Substitutions in an antibody Fv modelled against the protocatechuate 3,4-dioxygenase beta subunit

The target was the protocatechuate 3,4-dioxygenase beta subunit from Tropicimonas, or possibly one domain of it.

Target sequence: MSGTRVDRGRRRLALGAPALLLGATVSGPVSALTTTPKQSEGPFYPRNIPSDSDADLTVFNNKRAPGEVIEMVGRLFTTKGQLLPGGRIEIWHCDVNGVYAHVGRNTPPGFQGFGAVRTDSSGAYRFRTTLPGIYPGRTRHIHVKVRGANGAALTTQMYFPGEPGNERDGLLRRARNPAALIARNEPGPPPRYVFDIVLG

Starting Fv, numbered sequentially along each chain: VH: EVKLVESGGGLVQPGGSLRLSCATSGFTFSDYYMAWVRQPPGKALEWLAFIFSKAYESTTDYSASVKGRFTISRDNSQSILYLQMNTLRAEDSATYYCARLNPELGAFDYWGQGTLVTVSA VL: QVLMTQTPLSLPVSLGDQASISCRSSQSLLYNGTNIYLEWYLQKPGQSPKLLIYKVSNRFSGVPDRFSGSGSGTDFTLKISRVEAEDLGVYYCFQMLLMPFTFGGGTKLEIK

In silico complex, binder last:
């Protein structure tokens, strides 16, 4: 959810972002928000967190990852609508060939495969990464693990809008609220995918 | 050495049921996606059902031809894939194959020998 | 559902000939930022299918280099540069991108 105009990628100061949730346009007292649905971690979470675990997954060992560059952005909330600064967001996903970096025998050069960031004073996070490929049986997705500074945790997956596989992916279809797991696209360059997360 | 061995085929009347098994060895079964494919005598292959690995909670999907009548399942502790076939029809007569999806290739790299199901009145 | 149409249905050859088998999908299998999951399988008489080609053009382990796959979008081809007796059987294309996954109708390669 982007509650404001897009600025030129500058970070905003922490403001009373909850006030943007009032009324029909963004105002009014915040009712309880529905938690982001949980999804399975899958088999590819790294056993050892890579030394290059920053929020830019497009460069690893001084090489550029193959594939289309995208941004993944969003904010972290409680169910009461409070922004959560200092939360840890981790992502991992496959490369353009459907291969995860830390699991495949021939790890692609330049593909980091895992990234982590903390939410800023406005509860916001940003990743720069590559568009994941598709592997059979799953629609396009990014794995997400979240730990709020308040101790709440979530493991889930972000999905992409407009993917033909979204109607047939068994994990997405079975989610309690599948629409909450599909990012909103903002055109680029690079394309930006907005994924807000509500911890319980 | 990867091995897939189907069993449980046979002669059954319309409306009846059968359970097919696919015993596997030579790989970590619970890490792999699995499928059932059938072939009526003298006809083309038809994909029927798909089951995810244990890490994806063994989620399933089906072709329209068998959805609601067939159930794919897996026993990860015994490394066995199953197909429960209910409300069988004459057009379900076929050889049934299990197949393993290799995630790096994105393809079925190993197949069983098949088991024959004949549905006749 | 994606329909996969193979031609020809039967392909008689002499040993040593080149063979070419076509597979056409009813929808494009070319998708931004990912592989084309188009495969070829050979089923010899009395046997189960065996993987030949995956992701359009990659030979599976142990498959001779006389087999080659090509294509994109809706049109795909399997070629055998010099047919040997062990190559006889029915060839199937298969797409594994869009559920339900679908096979072509098969092409029987046989001796004249």
């Amino acid at each position: 959810m982007s509650g404001t105009r897009v600025d030129r990628g500058r970070r905003r100061l922490a403001l009373g972002a909850p006030a943007l949730l009032l009324g029909a346009t963004v105002s009014g007292p915040v009712s309880a928000l529905t938690t982001t649905p949980k999804q399975s971690e899958g088999p590819f979470y790294p056993r050892n967190i890579p030394s290059d675990s920053d929020a830019d997954l497009t460069v690893f060992n001084n090489k550029r990852a193959p594939g289309e560059v995208i941004e993944m952005v969003g904010r972290l909330f409680t169910t009461k609508g409070q922004l959560l600064p200092g939360g840890r967001i981790e992502i991992w996903h496959c490369d353009v060939n459907g291969v995860y970096a830390h699991v495949g025998r021939n790890t692609p050069p330049g593909f980091q495969g895992f990234g982590a960031v903390r939410t800023d004073s406005s509860g916001a996070y940003r990743f720069r990464t590559t568009l994941p490929g598709i592997y059979p049986g799953r629609t396009r997705h990014i794995h997400v693990k979240v730990r709020g500074a308040n101790g709440a945790a979530l493991t889930t997956q972000m999905y992409f809008p407009g993917e033909p596989g979204n109607e047939r992916d068994g994990l997405l279809r079975r989610a309690r609220n599948p629409a909450a797991l599909i990012a909103r696209n903002e055109p680029g360059p690079p394309p930006r995918y907005v994924f807000d997360i509500v911890l319980g | 050495e990867v091995k897939l061995v189907e069993s449980g085929g046979g002669l059954v009347q319309p409306g009846g049921s059968l359970r097919l098994s696919c015993a596997t060895s030579g790989f970590t079964f619970s890490d792999y996606y699995m499928a059932w494919v059938r072939q009526p005598p003298g006809k083309a292959l038809e994909w029927l059902a798909f089951i995810f690995s244990k890490a994806y909670e063994s989620t399933t999907d089906y072709s329209a031809s068998v959805k609601g009548r067939f159930t794919i399942s897996r026993d990860n502790s015994q490394s066995i894939l199953y197909l429960q076939m209910n409300t069988l029809r004459a057009e379900d007569s076929a050889t049934y194959y299990c197949a393993r999806l290799n995630p790096e290739l994105g393809a079925f790299d190993y197949w069983g020998q098949g088991t024959l199901v004949t549905v006749s009145a | 559902q994606v329909l996969m149409t193979q031609t020809p249905l039967s392909l008689p050859v002499s040993l040593g000939d080149q063979a070419s088998i076509s597979c056409r999908s009813s929808q494009s299998l070319l998708y931004n930022g990912t592989n084309i999951y188009l495969e070829w399988y050979l089923q010899k008489p009395g046997q189960s299918p065996k993987l030949l080609i995956y992701k359009v053009s990659n030979r599976f382990s142990g498959v001779p280099d006389r087999f080659s796959g090509s294509g994109s979008g809706t049109d795909f081809t399997l070629k055998i540069s010099r047919v040997e007796a062990e190559d006889l059987g029915v060839y199937y294309c298969f797409q594994m991108l869009l559920m339900p996954f679908t096979f072509g109708g098969g092409t029987k390669l046989e001796i004249k």

All structures and binding outcomes described here were predicted by computation, not measured.

The first variant, with proline in place of VL Met99, ranked about level with the starting sequence, which remained the parent. Methionine had touched target Gly137 and Arg168 and hydrogen-bonded to Arg168 through its backbone. Proline kept only the packing against Arg168, so the other interactions appeared to contribute little.

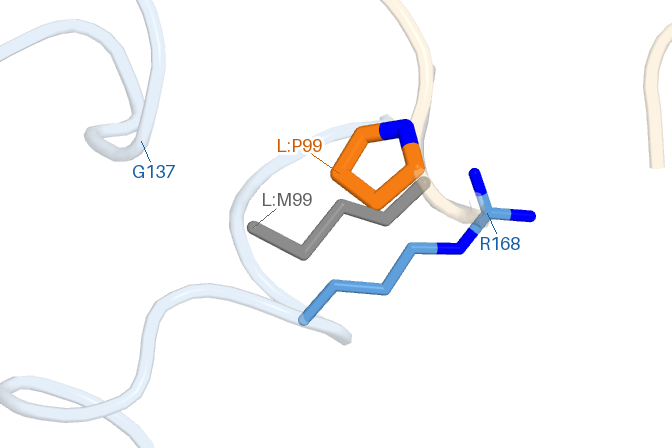
Proline in place of VL Met99 beside target Gly137 and Arg168, with the old side chain gray, the new one orange and target residues blue. The close-ups each come from a single predicted structure, whose polar contacts are dashed; some don't hold up in repeat predictions, and the text doesn't count them.

Arginine in place of VH Phe50, threonine in place of VH Gly106 and tryptophan in place of VL Tyr31 together scored far below the parent sequence and were dropped. VH Phe50 had rested on target Gly137, VH Gly106 had grazed Pro136, and VL Tyr31 had lain against Ile134 and Pro164. The variant could not be placed reliably on the target. Added charge or bulk near these nonpolar residues may have interfered, but no single substitution could be blamed.

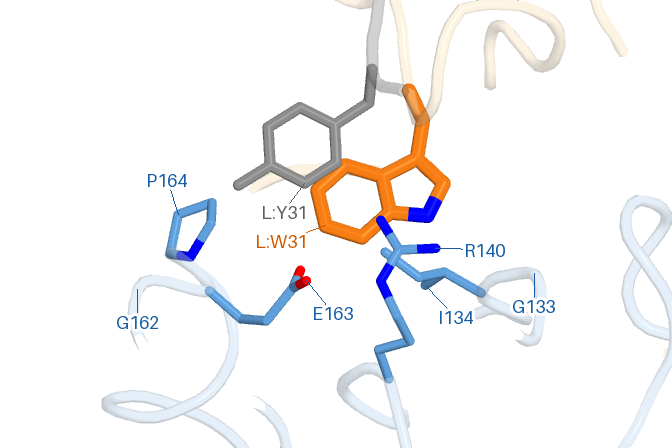
Tryptophan in place of VL Tyr31, overlaid on the parent's pose near target Ile134, Arg140 and Pro164.

A variant with leucine in place of VH Tyr33 and phenylalanine in place of VH Tyr56 was strongly disfavored by the calculation and set aside. Its position on the target was also uncertain. VH Tyr33 had only brushed target Tyr135 and Pro136, whereas VH Tyr56 had contacted Gly42, Pro43, His143 and Leu171 and hydrogen-bonded to Tyr135, Arg138 and His143. Phenylalanine lacks the hydroxyl for such bonds, but its effect was not separated from that of the leucine.

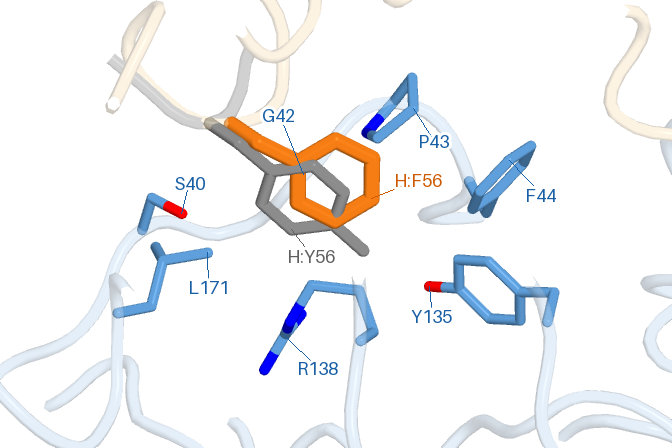
Phenylalanine in place of VH Tyr56, overlaid on the parent's pose among target Pro43, Tyr135, Arg138 and Leu171.

Aspartate in place of VH Glu57 left the ranking essentially unchanged and was not kept. The shorter acid scarcely reached target Ser40, which glutamate had lain against, and VH Phe50 lost contact with Gly137. Neither loss seemed to matter much.

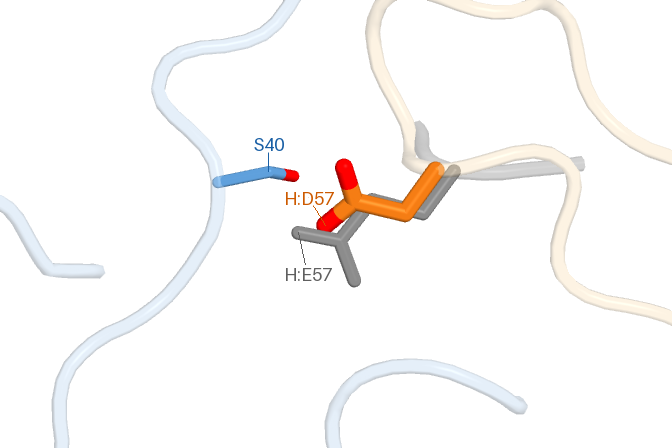
Aspartate in place of VH Glu57 next to target Ser40.

With isoleucine in place of VL Tyr37, the Fv was predicted to bind much more tightly, and this variant became the parent sequence. Isoleucine preserved the packing against target Ile134, Tyr135 and Pro136 but gave up tyrosine's hydrogen bond to the Ile134 backbone. VL Thr34 also lost its contacts with Gly133 and Ile134. Meanwhile, VH Ala55 gained a backbone hydrogen bond with target Gly42, and VH Glu104 engaged Gly104 and the Arg105 backbone. The compact nonpolar side chain may have let the whole Fv settle better against these loops.

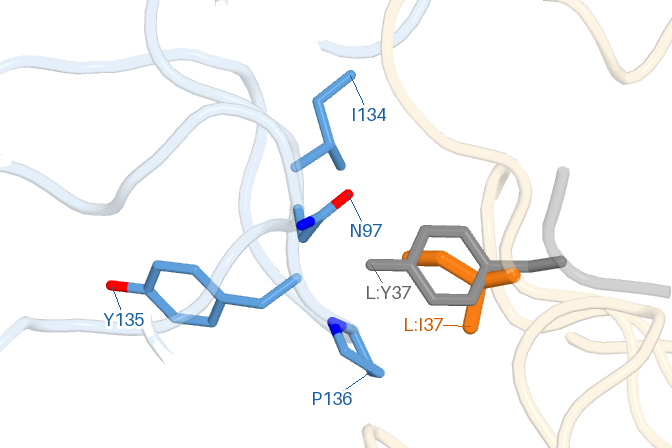
Isoleucine in place of VL Tyr37 beside target Asn97, Ile134, Tyr135 and Pro136.

Glycine in place of VH Ala55 scored above the parent sequence and was carried forward. Removing the methyl group ended this residue's packing against target Gly42 and Pro43, but the backbone hydrogen bond with Gly42 survived, and VH Tyr56 gained one to His141. Glycine's conformational freedom may have eased the fit of CDR-H2, although the contacts did not clearly explain the gain.

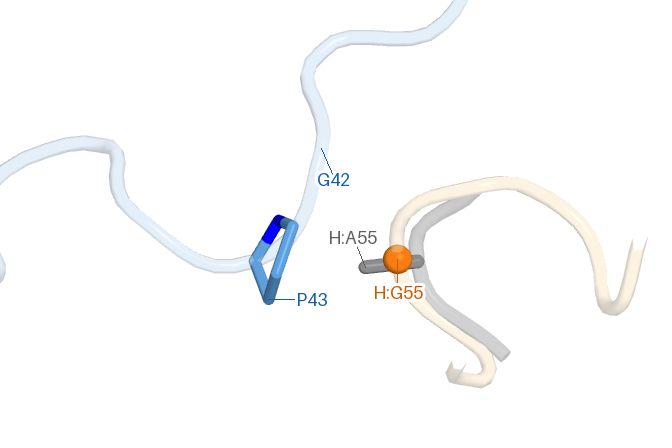
Glycine in place of VH Ala55 beside target Gly42 and Pro43.

Isoleucine in place of VH Phe52, combined with aspartate in place of VH Tyr56, ranked about the same as the parent sequence and was not adopted. Isoleucine still touched target Leu171 but not Gly137 or Arg138. Aspartate made no lasting contact, forfeiting all of the tyrosine's packing and hydrogen bonds. New contacts from VH Phe50 to target Pro136 and Gly137 may have compensated in part. Despite its extensive contacts, VH Tyr56 was not essential in this background.

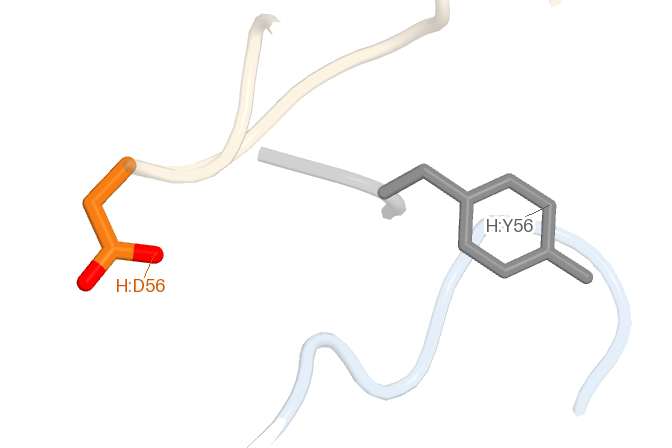
Aspartate in place of VH Tyr56, with the parent overlaid on the variant's pose and no target residue close enough to be drawn.

The calculation favored proline in place of VH Ser53 together with arginine in place of VL Asn32, and the pair entered the parent sequence. Proline sat against target Pro43, which serine had only skimmed. VL Asn32 had no persistent contact in the parent, whereas arginine formed a salt bridge with target Glu68, lay along Leu131 and Arg140, and hydrogen-bonded to Tyr193. A long cationic side chain plausibly suited this site by crossing nonpolar surface to reach the acid, but the credit could not be divided between the substitutions.

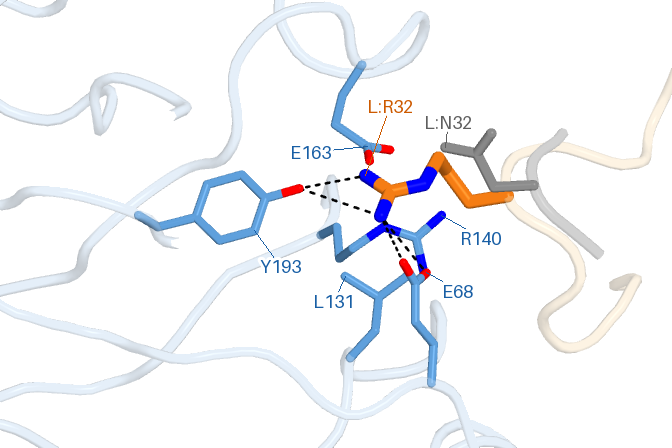
Arginine in place of VL Asn32 among target Glu68, Leu131, Arg140 and Tyr193.

Tyrosine in place of VL Ile37, a reversion, was predicted to bind more weakly, so isoleucine stayed. Tyrosine recovered its hydrogen bond to the target Ile134 backbone and covered the same residues as isoleucine. However, VH Pro103 lost contact with target Phe44 and Val103, and VH Asp61 switched its salt bridge from Arg173 to Arg168. The ring may have shifted the Fv at a cost greater than the bond was worth.

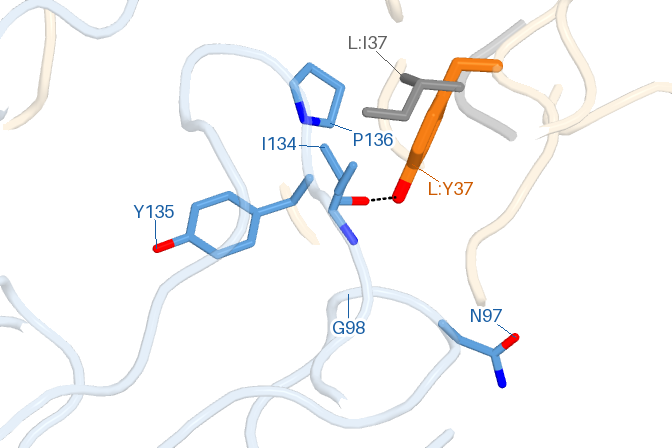
Tyrosine in place of VL Ile37 beside target Ile134, Tyr135 and Pro136.

The next variant carried leucine in place of VH Phe52, tyrosine in place of VL Ile37 and proline in place of VL Met99; it scored level with the parent sequence and was not retained. Leucine kept contact with target Arg138 but lost Gly137 and Leu171, while proline leaned on Arg168 more than methionine had. Tyrosine hydrogen-bonded to the backbones of target Asn97 and Ile134. Its penalty therefore seemed to depend on context, perhaps being offset here by the other substitutions.

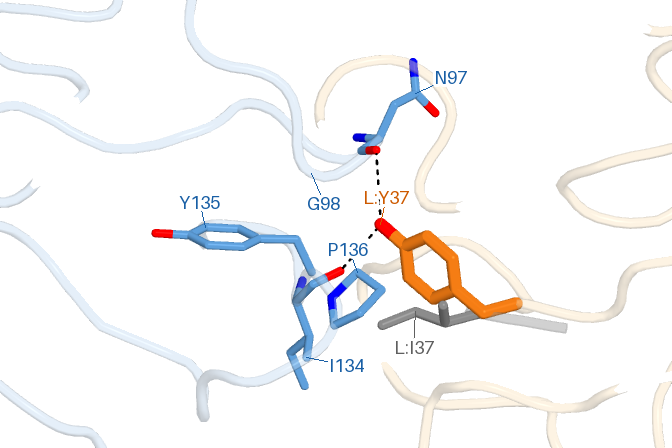
Tyrosine in place of VL Ile37 near target Asn97, Ile134, Tyr135 and Pro136.

Asparagine in place of VH Gly106, alanine in place of VL Asn35 and leucine in place of VL Phe60 jointly ranked better, giving a new parent sequence. Where glycine had barely reached target Pro136, VH Asn106 rested against Tyr135 and Pro136 and hydrogen-bonded to the backbones of Asn97 and Gly98. VL Ala35 kept a backbone hydrogen bond with target Val96 but lacked the former interactions with Asn97 and Ile134. Neither residue at VL 60 made a stable target contact. An amide suits exposed backbone, and moving one from VL to VH may have served the Asn97 loop better, though no substitution was tested alone.

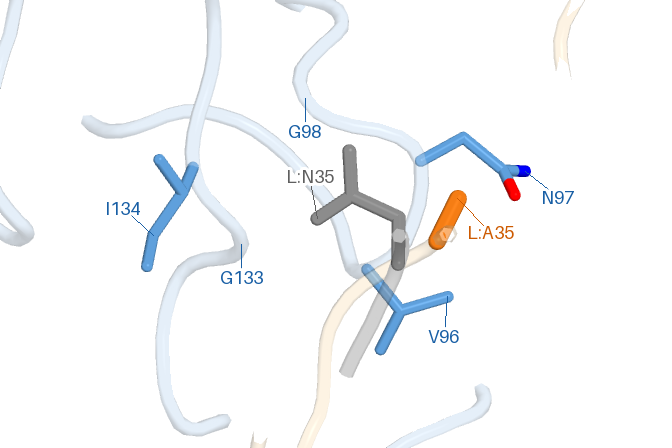
Alanine in place of VL Asn35 beside target Val96, Asn97 and Ile134.

Leucine in place of VH Tyr56 and leucine in place of VL Ile37 made no appreciable difference to predicted binding, and the parent sequence stood. VH Leu56 still contacted target Gly42, Pro43 and Leu171 but lost the interactions with Tyr135, Arg138 and His143. VL Leu37 covered Tyr135 and Pro136 as isoleucine had. The result again suggested that the hydrogen bonds of VH Tyr56 were dispensable, and that VL 37 accepted another aliphatic residue.

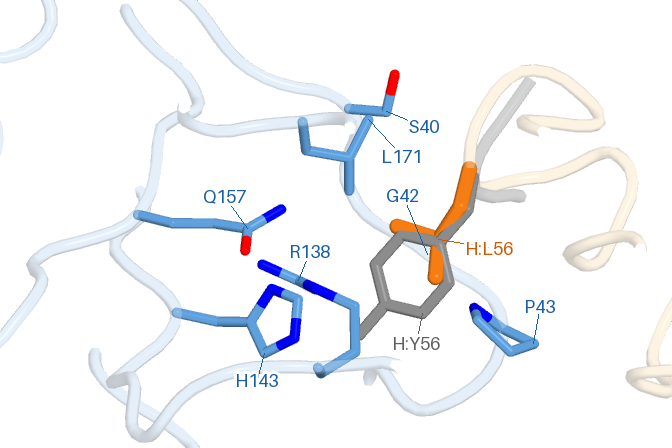
Leucine in place of VH Tyr56 among target Gly42, Pro43, Arg138, His143 and Leu171.

A variant with leucine in place of VH Asp31, threonine in place of VH Gly55 and isoleucine in place of VL Leu97 was neither favored nor disfavored, and was not kept. VH 31 remained at the fringe of target Pro43, and VL 97 stayed against Ile134. Threonine preserved the backbone hydrogen bonds to target Ser40 and Gly42 and added packing and a further bond at Gly42, with no evident net benefit.

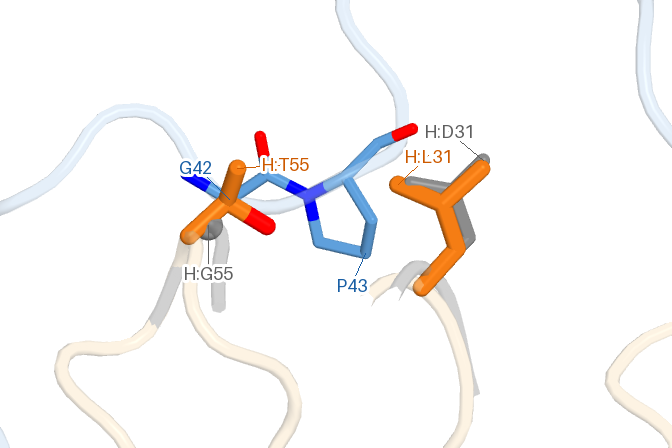
Threonine in place of VH Gly55 and leucine in place of VH Asp31, with target Gly42 and Pro43.

Leucine in place of VH Gly55 with lysine in place of VL Arg32 ranked alongside the parent sequence and did not replace it. Leucine maintained the backbone bonds and touched target Gly42 and Pro43, so the site evidently had room for a side chain. Lysine kept the Glu68 salt bridge and the contacts with Leu131 and Arg140 but lost the hydrogen bond to Tyr193, suggesting that charge and reach mattered more than that bond.

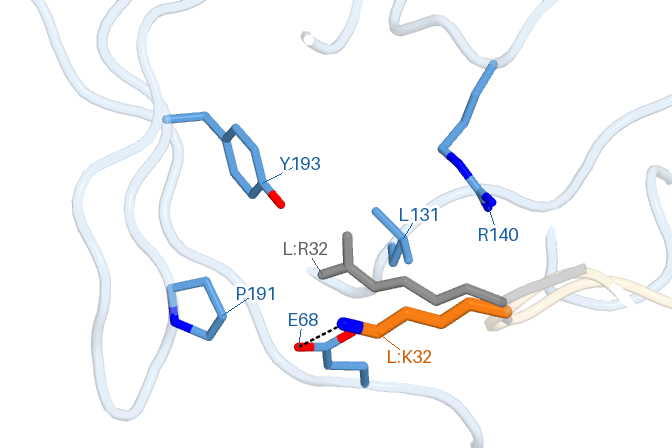
Lysine in place of VL Arg32 among target Glu68, Leu131, Arg140 and Tyr193.

Asparagine in place of VH Glu57, histidine in place of VL Arg32 and tryptophan in place of VL Ile37 scored below the parent sequence and were discarded. Asparagine hardly reached target Ser40. Histidine reduced the Glu68 salt bridge to a hydrogen bond and lost Leu131 and Tyr193. Tryptophan added contacts with target Asn97 and Ile134, but VH Phe50 and VH Leu101 lost Pro136, and VH Asn106 lost its bond to Asn97. Both the missing charge and crowding by the large ring could have contributed.

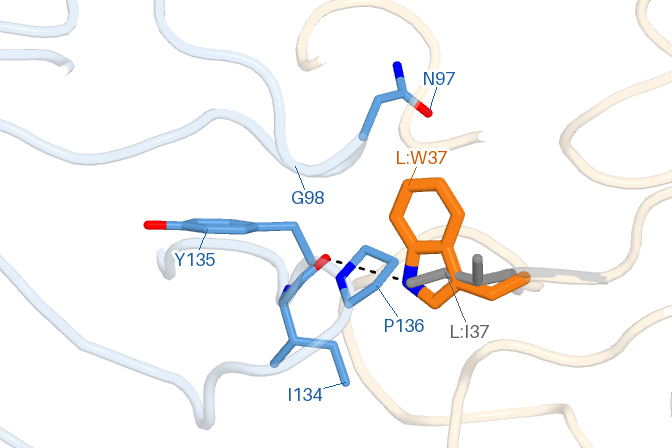
Tryptophan in place of VL Ile37 beside target Asn97, Ile134, Tyr135 and Pro136.

The best design overall carried VH Pro53, Gly55 and Asn106 with VL Arg32, Ala35, Ile37 and Leu60. It ranked far better than the starting sequence, and its interface was predicted with confidence.

Best sequence: VH: EVKLVESGGGLVQPGGSLRLSCATSGFTFSDYYMAWVRQPPGKALEWLAFIFPKGYESTTDYSASVKGRFTISRDNSQSILYLQMNTLRAEDSATYYCARLNPELNAFDYWGQGTLVTVSA VL: QVLMTQTPLSLPVSLGDQASISCRSSQSLLYRGTAIILEWYLQKPGQSPKLLIYKVSNRLSGVPDRFSGSGSGTDFTLKISRVEAEDLGVYYCFQMLLMPFTFGGGTKLEIK

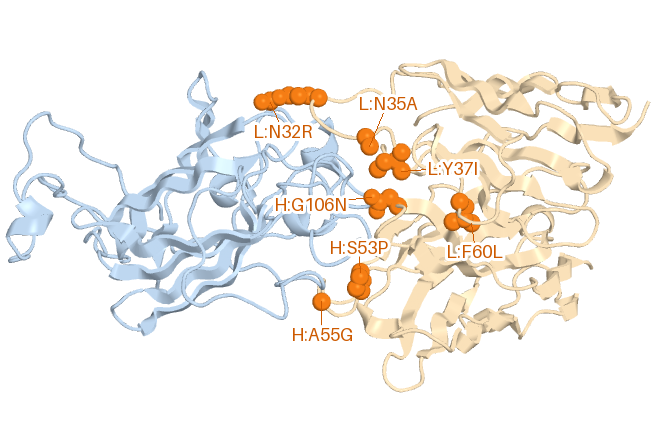
The whole final complex, with the target pale blue, the Fv pale orange and side chains that differ from the start shown as orange spheres.

Overall, the predictions favored nonpolar cover of the target loop from Ile134 to Gly137, supplied by VH Phe50 and Leu101 and by VL Tyr31, Ile37, Met96, Leu97 and Phe101. The clearest preference was for a medium-sized aliphatic side chain at VL 37. Around that core, they favored a long cation at VL 32 facing target Glu68, an amide at VH 106 for the Asn97 and Gly98 backbone alongside alanine at VL 35, and proline at VH 53 against Pro43, although each of these arose in combination. VH 55 met target Ser40 and Gly42 through its backbone; glycine was favored over alanine, but threonine and leucine were tolerated in combination. VH 52, 56 and 57 and VL 99 also accepted some change.

The calculations argued against aromatic bulk at VL 37, which never improved on isoleucine despite its extra hydrogen bonding, and more tentatively against losing the positive charge at VL 32. They most strongly disfavored two combinations: VH Arg50 and Thr106 with VL Trp31, and VH Leu33 with VH Phe56.